The binder covers a stretch of strands and loops on a DUF1573 domain-containing protein, where hydrophobic side chains lie among polar and acidic ones. It is a 77-residue minibinder that meets this surface with its first strand, its first helix and the loop between them. All structures and outcomes here come from a computed model, and none has been checked by experiment.

Target sequence, possibly one domain of the full protein: MWKTTSKNQVITENQNLQPDGYSQLLLKNIGDCDCTVNDNIPLPAGDTFSWENDAGIVIDETTFVRFVGDGLVKKVLVVKTYFRKE

Starting binder: SERIEEKIFKFRPSSERIAKGVVRNRVEPYLTEPGARVELTPLAGVAILGDVTVIVKAWKDGDDYRAILTILRRLPQ

Predicted structure:
């Protein structure tokens, strides 16, 4: 049986999200400043990008979030989901 | 026999623009690699270079998109 834990944060500056055991990663741009993910994946204001591996399949890559637009409100919601077997 | 490592990554982009970005991000770097075989469309791509095969496909699923990335690596025996 899989149990889950989530960790949430809002980032307000460029961040490198290190892999530390999560299998799912949700990025929602809740500001008005357009972002990129991993150099060239767009994350426009208001949009969501999710990496949703199956339970227990860990994301093993760093995710680079960069604020690149002209908007002044720099906010990206980050939700990490961890699975553990009990 | 052959040993093949497989990684499968699943994504949910909220728009076609983001889905196209995922496909491009994973395949486009191979276009300039000598010896790579690359096929790239806006929502699908394949790159083969040496022992590595990268396959990415995205499609609309309701109001969002889905994308699946498969990375295959042939390992030494």
């Amino acid at each position: 049986m899989w149990k889950t834990t989530s960790k949430n944060q809002v980032i307000t500056e460029n961040q490198n999200l290190q892999p530390d055991g999560y299998s799912q990663l949700l990025l929602k741009n809740i500001g008005d400043c357009d972002c990129t993910v991993n150099d060239n994946i767009p994350l426009p204001a208001g949009d969501t990008f999710s990496w949703e591996n199956d339970a227990g399949i860990v994301i093993d890559e760093t995710t680079f979030v960069r604020f690149v637009g002209d908007g002044l409100v720099k906010k990206v919601l980050v939700v990490k989901t961890y699975f553990r077997k009990e | 026999s052959e040993r093949i490592e497989e990684k499968i990554f699943k994504f949910r982009p909220s728009s076609e623009r983001i889905a196209k970005g995922v496909v491009r991000n994973r395949v486009e770097p191979y276009l300039t690699e000598p010896g790579a075989r690359v096929e790239l469309t806006p929502l699908a791509g394949v790159a083969i270079l040496g022992d590595v095969t990268v396959i990415v496909k995205a499609w609309k699923d309701g109001d969002d998109y889905r994308a699946i990335l498969t990375i295959l690596r042939r390992l030494p025996q």

Each mutant is compared with the parent sequence, meaning the best design so far. Changes always refer to the binder.

In the binder's helix, Gly21 grazes the target's Asn40, Ile41 and Pro42. Nearby, Asn25 hydrogen bonds to the target's Asn40 and the backbone of Asn38, and rests against Ile41. How does G21A/N25S alter the way the binder recognises the target?

Prediction: Recognition worsens sharply, and no reliable binding arrangement emerges. Alanine may crowd a close approach, or serine may be too short for asparagine's bonds; this pair cannot tell us which.

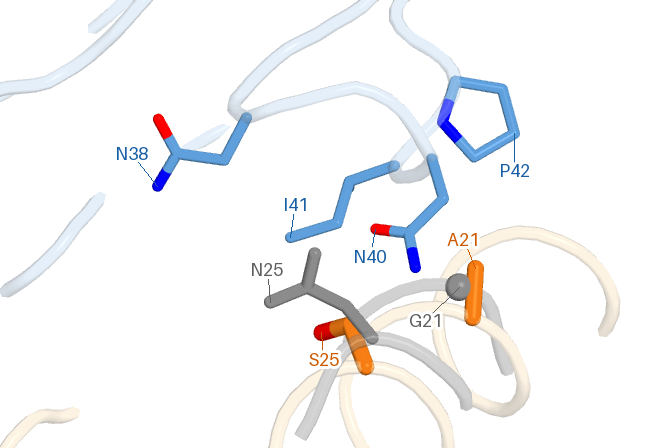
G21A/N25S beside the target's Asn38, Asn40, Ile41 and Pro42, with old side chains gray, new ones orange and target residues blue. Throughout, dashed lines are the polar contacts of just the one model drawn; some don't hold up in repeat predictions, and the text doesn't count them.

Binder Ile8, on the strand, only brushes the target's Asn53 and Ile57, whereas Ile18, on the helix, lies against Pro42, Pro44, Asp47 and Phe49. Would one anticipate I8L/I18L to bind less well than the parent sequence?

Prediction: Yes, much weaker binding is anticipated. The model cannot place this mutant with confidence. Both changes preserve size and hydrophobicity, which points to shape as the problem.

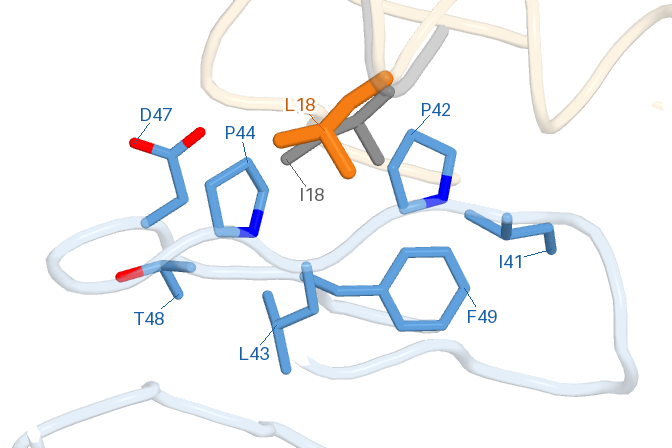
I18L near the target's Pro42, Pro44, Asp47 and Phe49.

Now take the helix change alone, where Ile18 meets that same patch of target prolines, Asp47 and Phe49. Does I18L make the binder stickier?

Prediction: No, far less sticky, again without a dependable placement. This change is enough by itself to do the damage. Leucine branches one carbon farther from the backbone than isoleucine, and probably fits the space poorly.

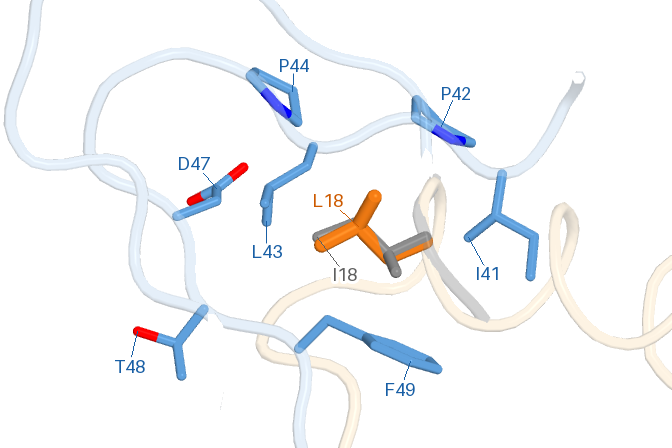
I18L laid onto the earlier design's pose, near the target's Pro42, Pro44, Asp47 and Phe49.

Binder Arg12 pairs backbones with the target's Ser50 and forms a salt bridge with Glu52, which it also lies against. In the loop, Ser14 hydrogen bonds to the target's Asp47 and the backbone of Thr48. What does R12S/S14T do to recognition?

Prediction: Recognition deteriorates greatly, leaving the complex uncertain. Serine gives up arginine's charge and reach, while threonine adds a methyl group to a closely bonded loop. Either could be responsible.

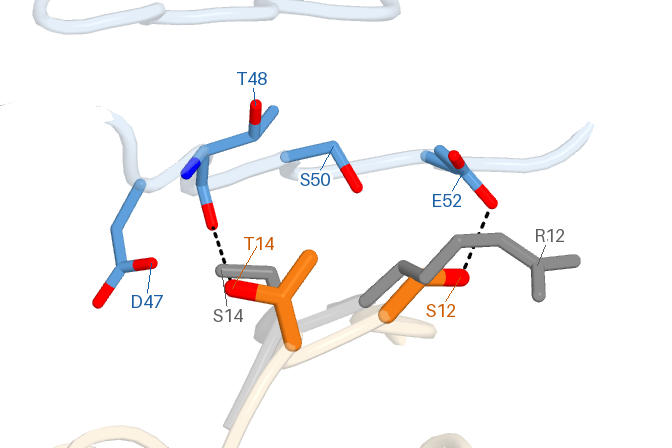
R12S/S14T with the target's Asp47, Thr48, Ser50 and Glu52.

Return to binder Asn25, with its hydrogen bonds to the target's Asn38 backbone and Asn40. Should we expect N25S alone to weaken binding?

Prediction: Yes, considerably. Ser25 still touches the target's Ile41, but both bonds disappear, as does the one from binder Ser14 to target Asp47. A short hydroxyl apparently cannot stand in for the amide.

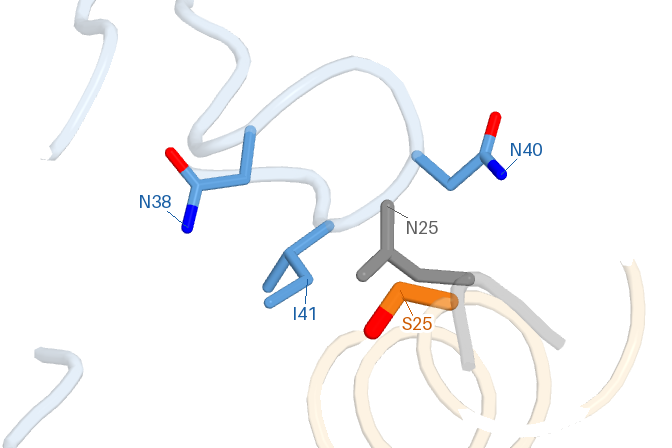
N25S facing the target's Asn38, Asn40 and Ile41.

On the binder's strand, Lys10 makes backbone hydrogen bonds with the target's Glu52 and Asn53, and a salt bridge with Asp54. Is K10H a stickier binder?

Prediction: No, it is less sticky. His10 keeps only the backbone pairing with Glu52. Binder Phe9 gains contact with target Asn53, but Lys7 loses its salt bridge to target Asp60 and Arg12 stops lying against Glu52. Histidine, shorter and mostly uncharged, is probably a poor partner for Asp54.

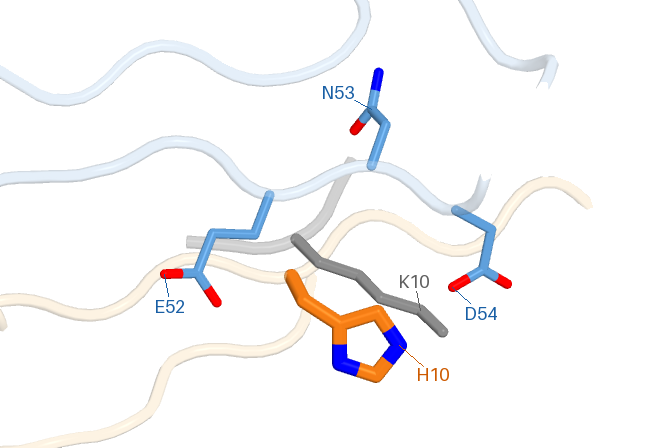
K10H beside the target's Glu52, Asn53 and Asp54.

Binder Ile18 covers the target's Pro42, Pro44 and Phe49, while Asn25 bonds to Asn38 and Asn40. How does recognition respond to I18N/N25Y?

Prediction: It becomes much worse, with no trustworthy model of the complex. A polar amide in a largely hydrophobic patch and a bulky ring in place of a small hydrogen bonder are both plausible causes.

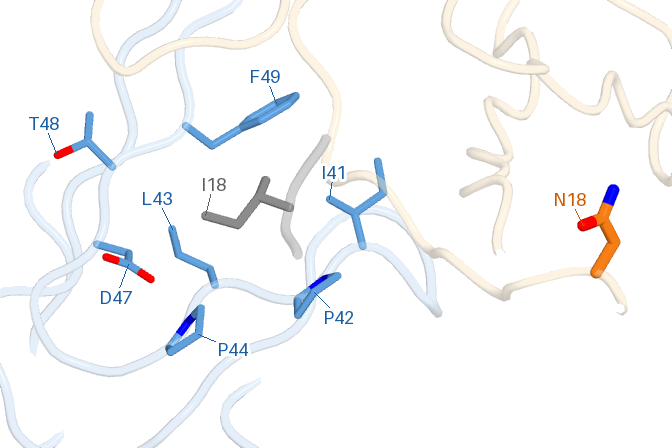
I18N laid onto the earlier design's pose, near the target's Pro42, Pro44, Asp47 and Phe49.

Alanine would keep binder position 18 nonpolar, with a smaller side chain facing the target's prolines, Asp47 and Phe49. Would one anticipate weaker binding from I18A?

Prediction: Yes, far weaker. Ala18 makes only glancing contact with the target's Ile41, Pro42 and Phe49. Binder Pro13 now meets Phe49, while Ser14 no longer nestles against target Thr48. A methyl group seems too small to fill the space.

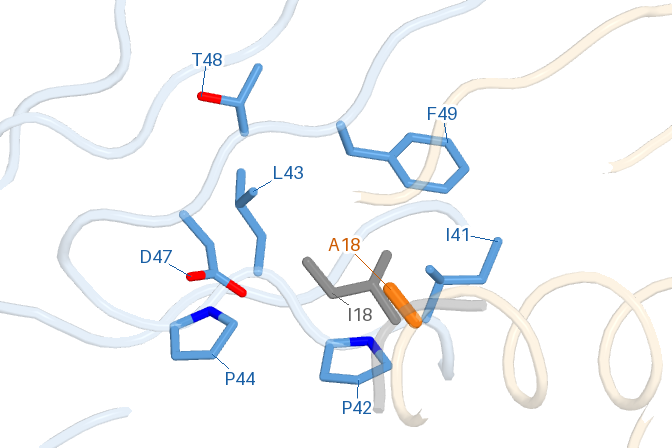
I18A with the target's Ile41, Pro42, Pro44, Asp47 and Phe49.

One turn along the binder's helix, Val22 sits against the target's Ile41 and Phe49. Does V22A add stickiness?

Prediction: No, the mutant is much less sticky, and its position on the target is unresolved. Trimming valine to alanine probably leaves a gap over these hydrophobic residues.

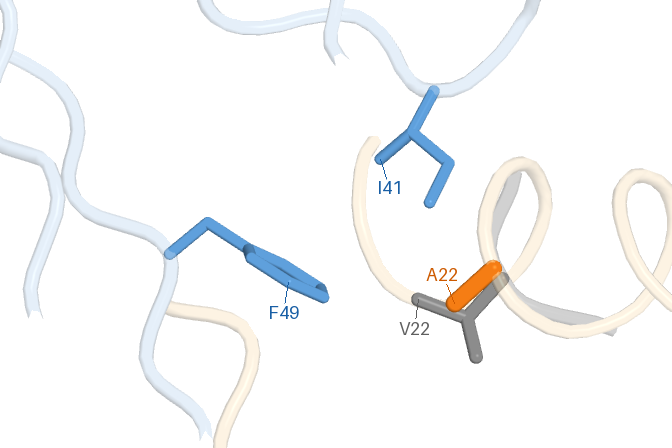
V22A opposite the target's Ile41 and Phe49.

Glycine would remove the side chain with which binder Asn25 reaches the target's Asn38, Asn40 and Ile41. How does N25G affect recognition?

Prediction: Recognition suffers badly, and the model finds no convincing arrangement. As with serine, the missing amide is a likely cause, and glycine may also loosen the helix.

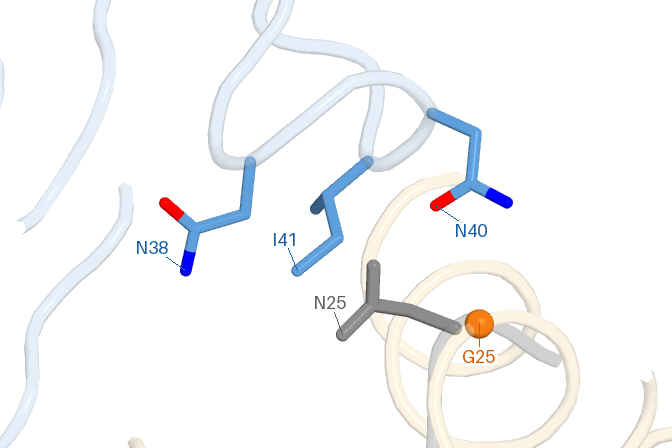
N25G laid onto the earlier design's pose, with the target's Asn38, Asn40 and Ile41.

Binder Lys7, on the strand, forms a salt bridge with the target's Asp60, and Arg26, on the helix, forms one with Glu61. Is K7R/R26D expected to bind less well than the parent sequence?

Prediction: Yes, much less well. Arg7 keeps the bridge to Asp60, but Asp26 finds no lasting partner. Other links also break: binder Arg12 to target Glu52, Ser14 to Asp47, and Asn25 to Asn38. Placing a negative charge near Glu61 is the likelier culprit, though it is not tested alone.

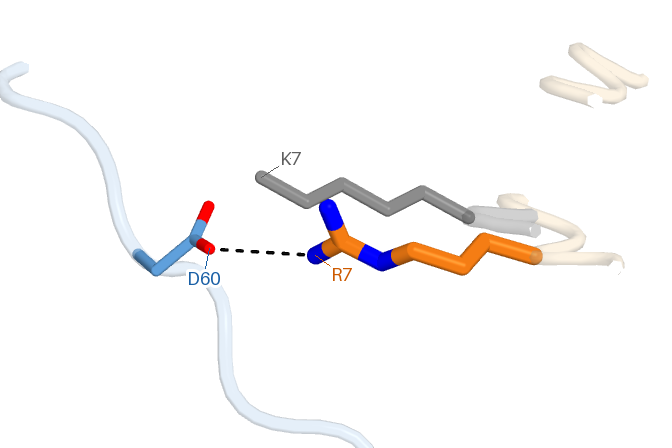
K7R beside the target's Asp60.

Phe9, on the binder's strand, leans on the target's Trp51. Does F9N make the binder stickier?

Prediction: Yes, stickier, and this mutant becomes the parent sequence. Asn9 still lies against Trp51 and now hydrogen bonds to both it and Asn53. Binder Lys7 gains contact with the target's Ile57 and a hydrogen bond to the Val58 backbone, although Ile18 loses its packing with Phe49. The amide probably satisfies polar groups that a phenyl ring could only cover.

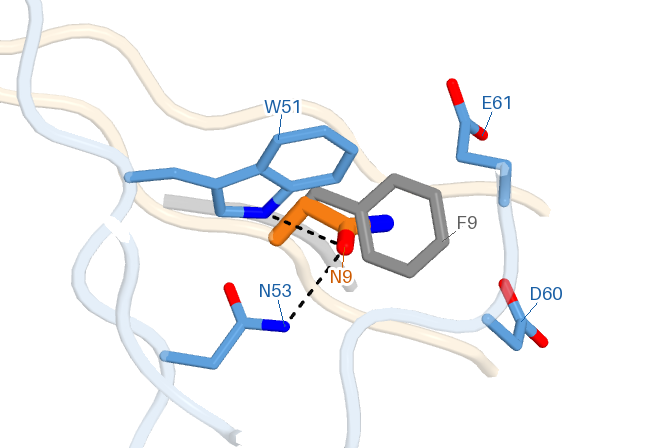
F9N among the target's Trp51, Asn53, Asp60 and Glu61.

With Asn9 in place, binder Asn25 still bonds to the target's Asn38 backbone and Asn40, and Glu28, farther along the helix, just skims Asn40. How does N25D/E28R alter recognition?

Prediction: Recognition worsens. Asp25 keeps the bond to Asn40 and rests against it and Ile41, but loses Asn38; Arg28 remains peripheral. Aspartate lacks the amide hydrogens needed to donate to a backbone carbonyl, which may explain the decline, though the arginine could contribute.

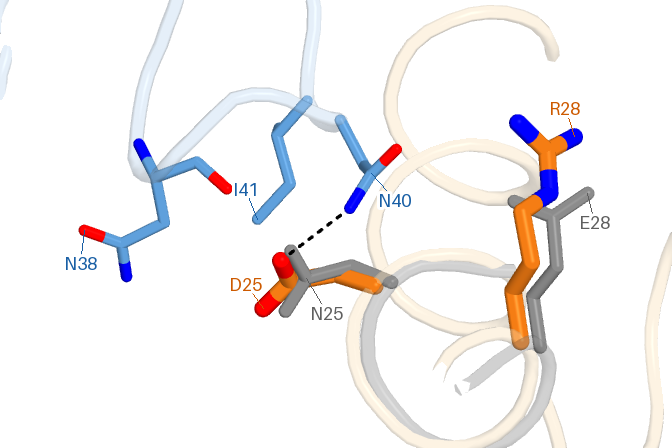
N25D/E28R near the target's Asn38, Asn40 and Ile41.

At the end of the binder's strand, Pro13 hardly touches the target's Thr48, while Val22 on the helix contacts Ile41 and Phe49. Would one anticipate P13F/V22F to bind less well?

Prediction: No, one would anticipate better binding, and both changes join F9N in the parent sequence. Phe13 settles against the target's Phe49, and Phe22 keeps valine's partners. Binder Ser14 draws against target Asp47, while Ile18 leaves Pro42 and Arg24 loses its bond to the Asn40 backbone. Fuller burial of Phe49 is a plausible reason, but neither ring can be credited separately.

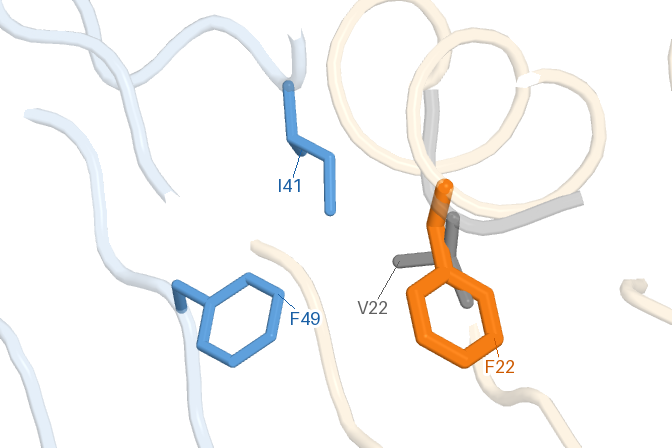
V22F against the target's Ile41 and Phe49.

In this parent sequence, binder Arg12 pairs backbones with the target's Ser50, lies against it, and forms a salt bridge with Glu52. Is the binder stickier with R12M?

Prediction: No, about equally sticky, so the parent sequence stays. Met12 retains both interactions with Ser50 and gives up the salt bridge. That charge pair seems to contribute little, perhaps because water competes for it.

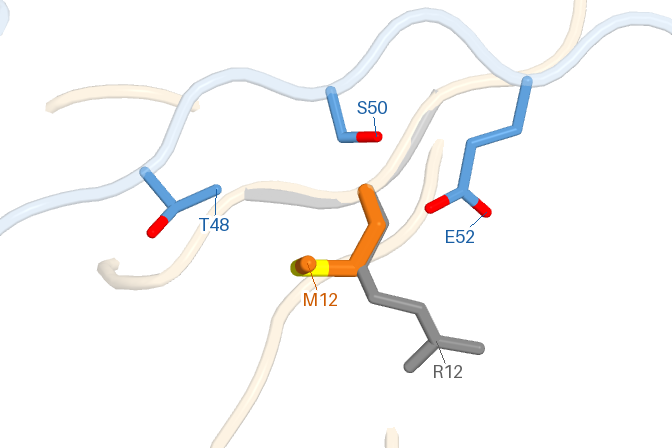
R12M with the target's Thr48, Ser50 and Glu52.

Binder Ile18 now rests on the target's Pro44 and Asp47. What happens to recognition with I18M?

Prediction: It is essentially unchanged, and isoleucine is kept. Met18 spreads across the target's Leu43, Pro44, Asp47, Thr48 and Phe49, but binder Phe22 loses Phe49, so the gains may be offset. Flexible methionine can perhaps adapt where leucine cannot, although the surrounding binder has also changed since leucine was tried.

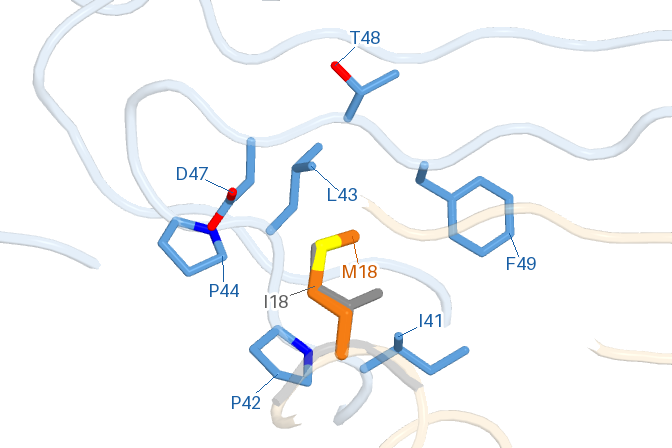
I18M among the target's Leu43, Pro44, Asp47, Thr48 and Phe49.

Binder Lys7 touches the target's Ile57, bonds to the Val58 backbone and pairs with Asp60, while Ile18 meets Pro44 and Asp47. Should K7M/I18W be expected to weaken binding?

Prediction: Yes, severely, and the mutant cannot be positioned reliably. Methionine cannot make lysine's polar interactions, and tryptophan may overfill position 18. Their shares of the loss are unknown.

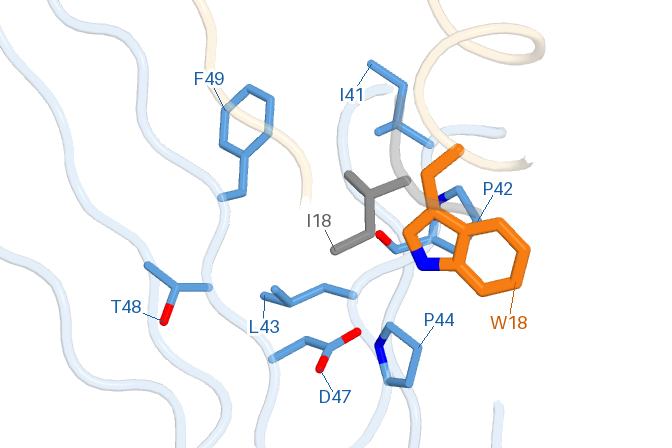
I18W near the target's Pro42, Pro44, Asp47 and Phe49.

Glutamine offers a polar but uncharged alternative to binder Arg12, the partner of the target's Ser50 and Glu52. Does R12Q make the binder stickier?

Prediction: No, stickiness is about the same, and arginine remains. Gln12 keeps only the backbone bond to Ser50. Together with methionine, it suggests that strand pairing matters more here than charge. It also casts suspicion on S14T in the earlier R12S/S14T mutant, without settling the matter.

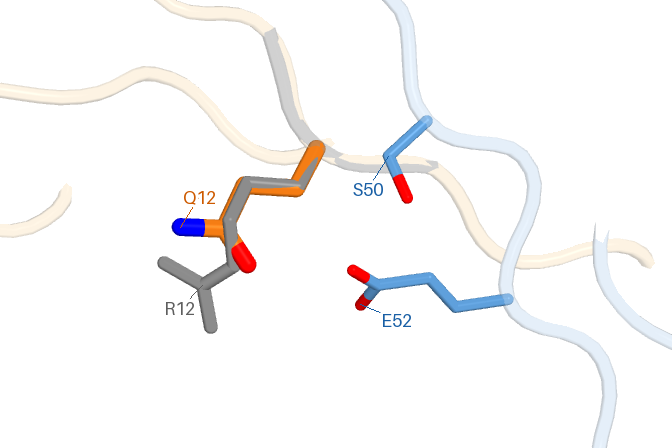
R12Q beside the target's Ser50 and Glu52.

Binder Lys10 makes backbone bonds with the target's Glu52 and Asn53 and lies against Asp54 in a salt bridge, while Phe22 covers Ile41 and Phe49. How does K10R/F22H alter recognition?

Prediction: Recognition stays much the same, and neither change is adopted. Arg10 preserves the backbone bonds and the salt bridge, as one might expect of another long, positive side chain. His22 only grazes Ile41, and the contacts do not explain why this costs so little when alanine in an earlier parent sequence cost so much.

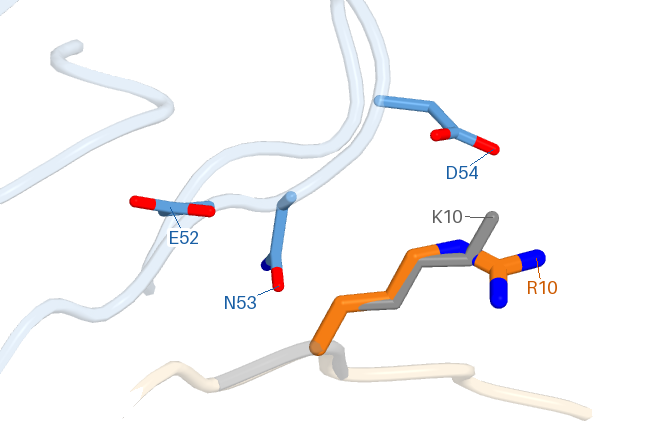
K10R beside the target's Glu52, Asn53 and Asp54.

The best design overall is F9N/P13F/V22F. It has a confidently modelled interface and is predicted to bind far better than the starting binder.

Its sequence: SERIEEKINKFRFSSERIAKGFVRNRVEPYLTEPGARVELTPLAGVAILGDVTVIVKAWKDGDDYRAILTILRRLPQ

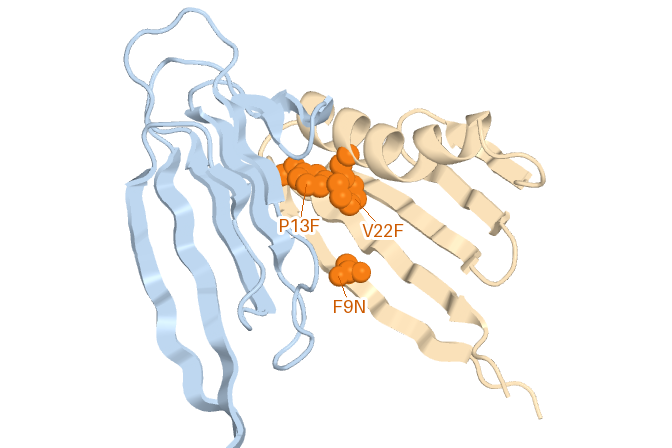
The whole final complex, with the target pale blue, the binder pale orange and the side chains that differ from the start shown as orange spheres.

For this target, the predictions favor a binder whose strand and loop pair with the target backbone at Thr48, Ser50 and Glu52. Along that stretch, they favor asparagine at binder position 9 to bond with the target's Trp51 and Asn53, and lysine, or probably arginine, at 10 to meet Asp54. Binder Phe11 covers the target's Phe49 and Trp51 but is never varied, and Ser14 is best left at Asp47 and Thr48. Position 12 accepts arginine, methionine or glutamine.

Over the target's hydrophobic patch, the predictions favor isoleucine or methionine at binder position 18, and phenylalanines at 13 and 22 taken together, though histidine at 22 is tolerated alongside Arg10. They also favor asparagine at 25 for the target's Asn38 and Asn40 and, less certainly, positive charges at 7 and 26 opposite Asp60 and Glu61.

The clearest changes to avoid, on these predictions, are histidine at 10, leucine or alanine at 18, alanine at 22, and serine or glycine at 25. Acidic residues at 25 or 26, and asparagine or tryptophan at 18, are also suspect, though each appears only alongside another change.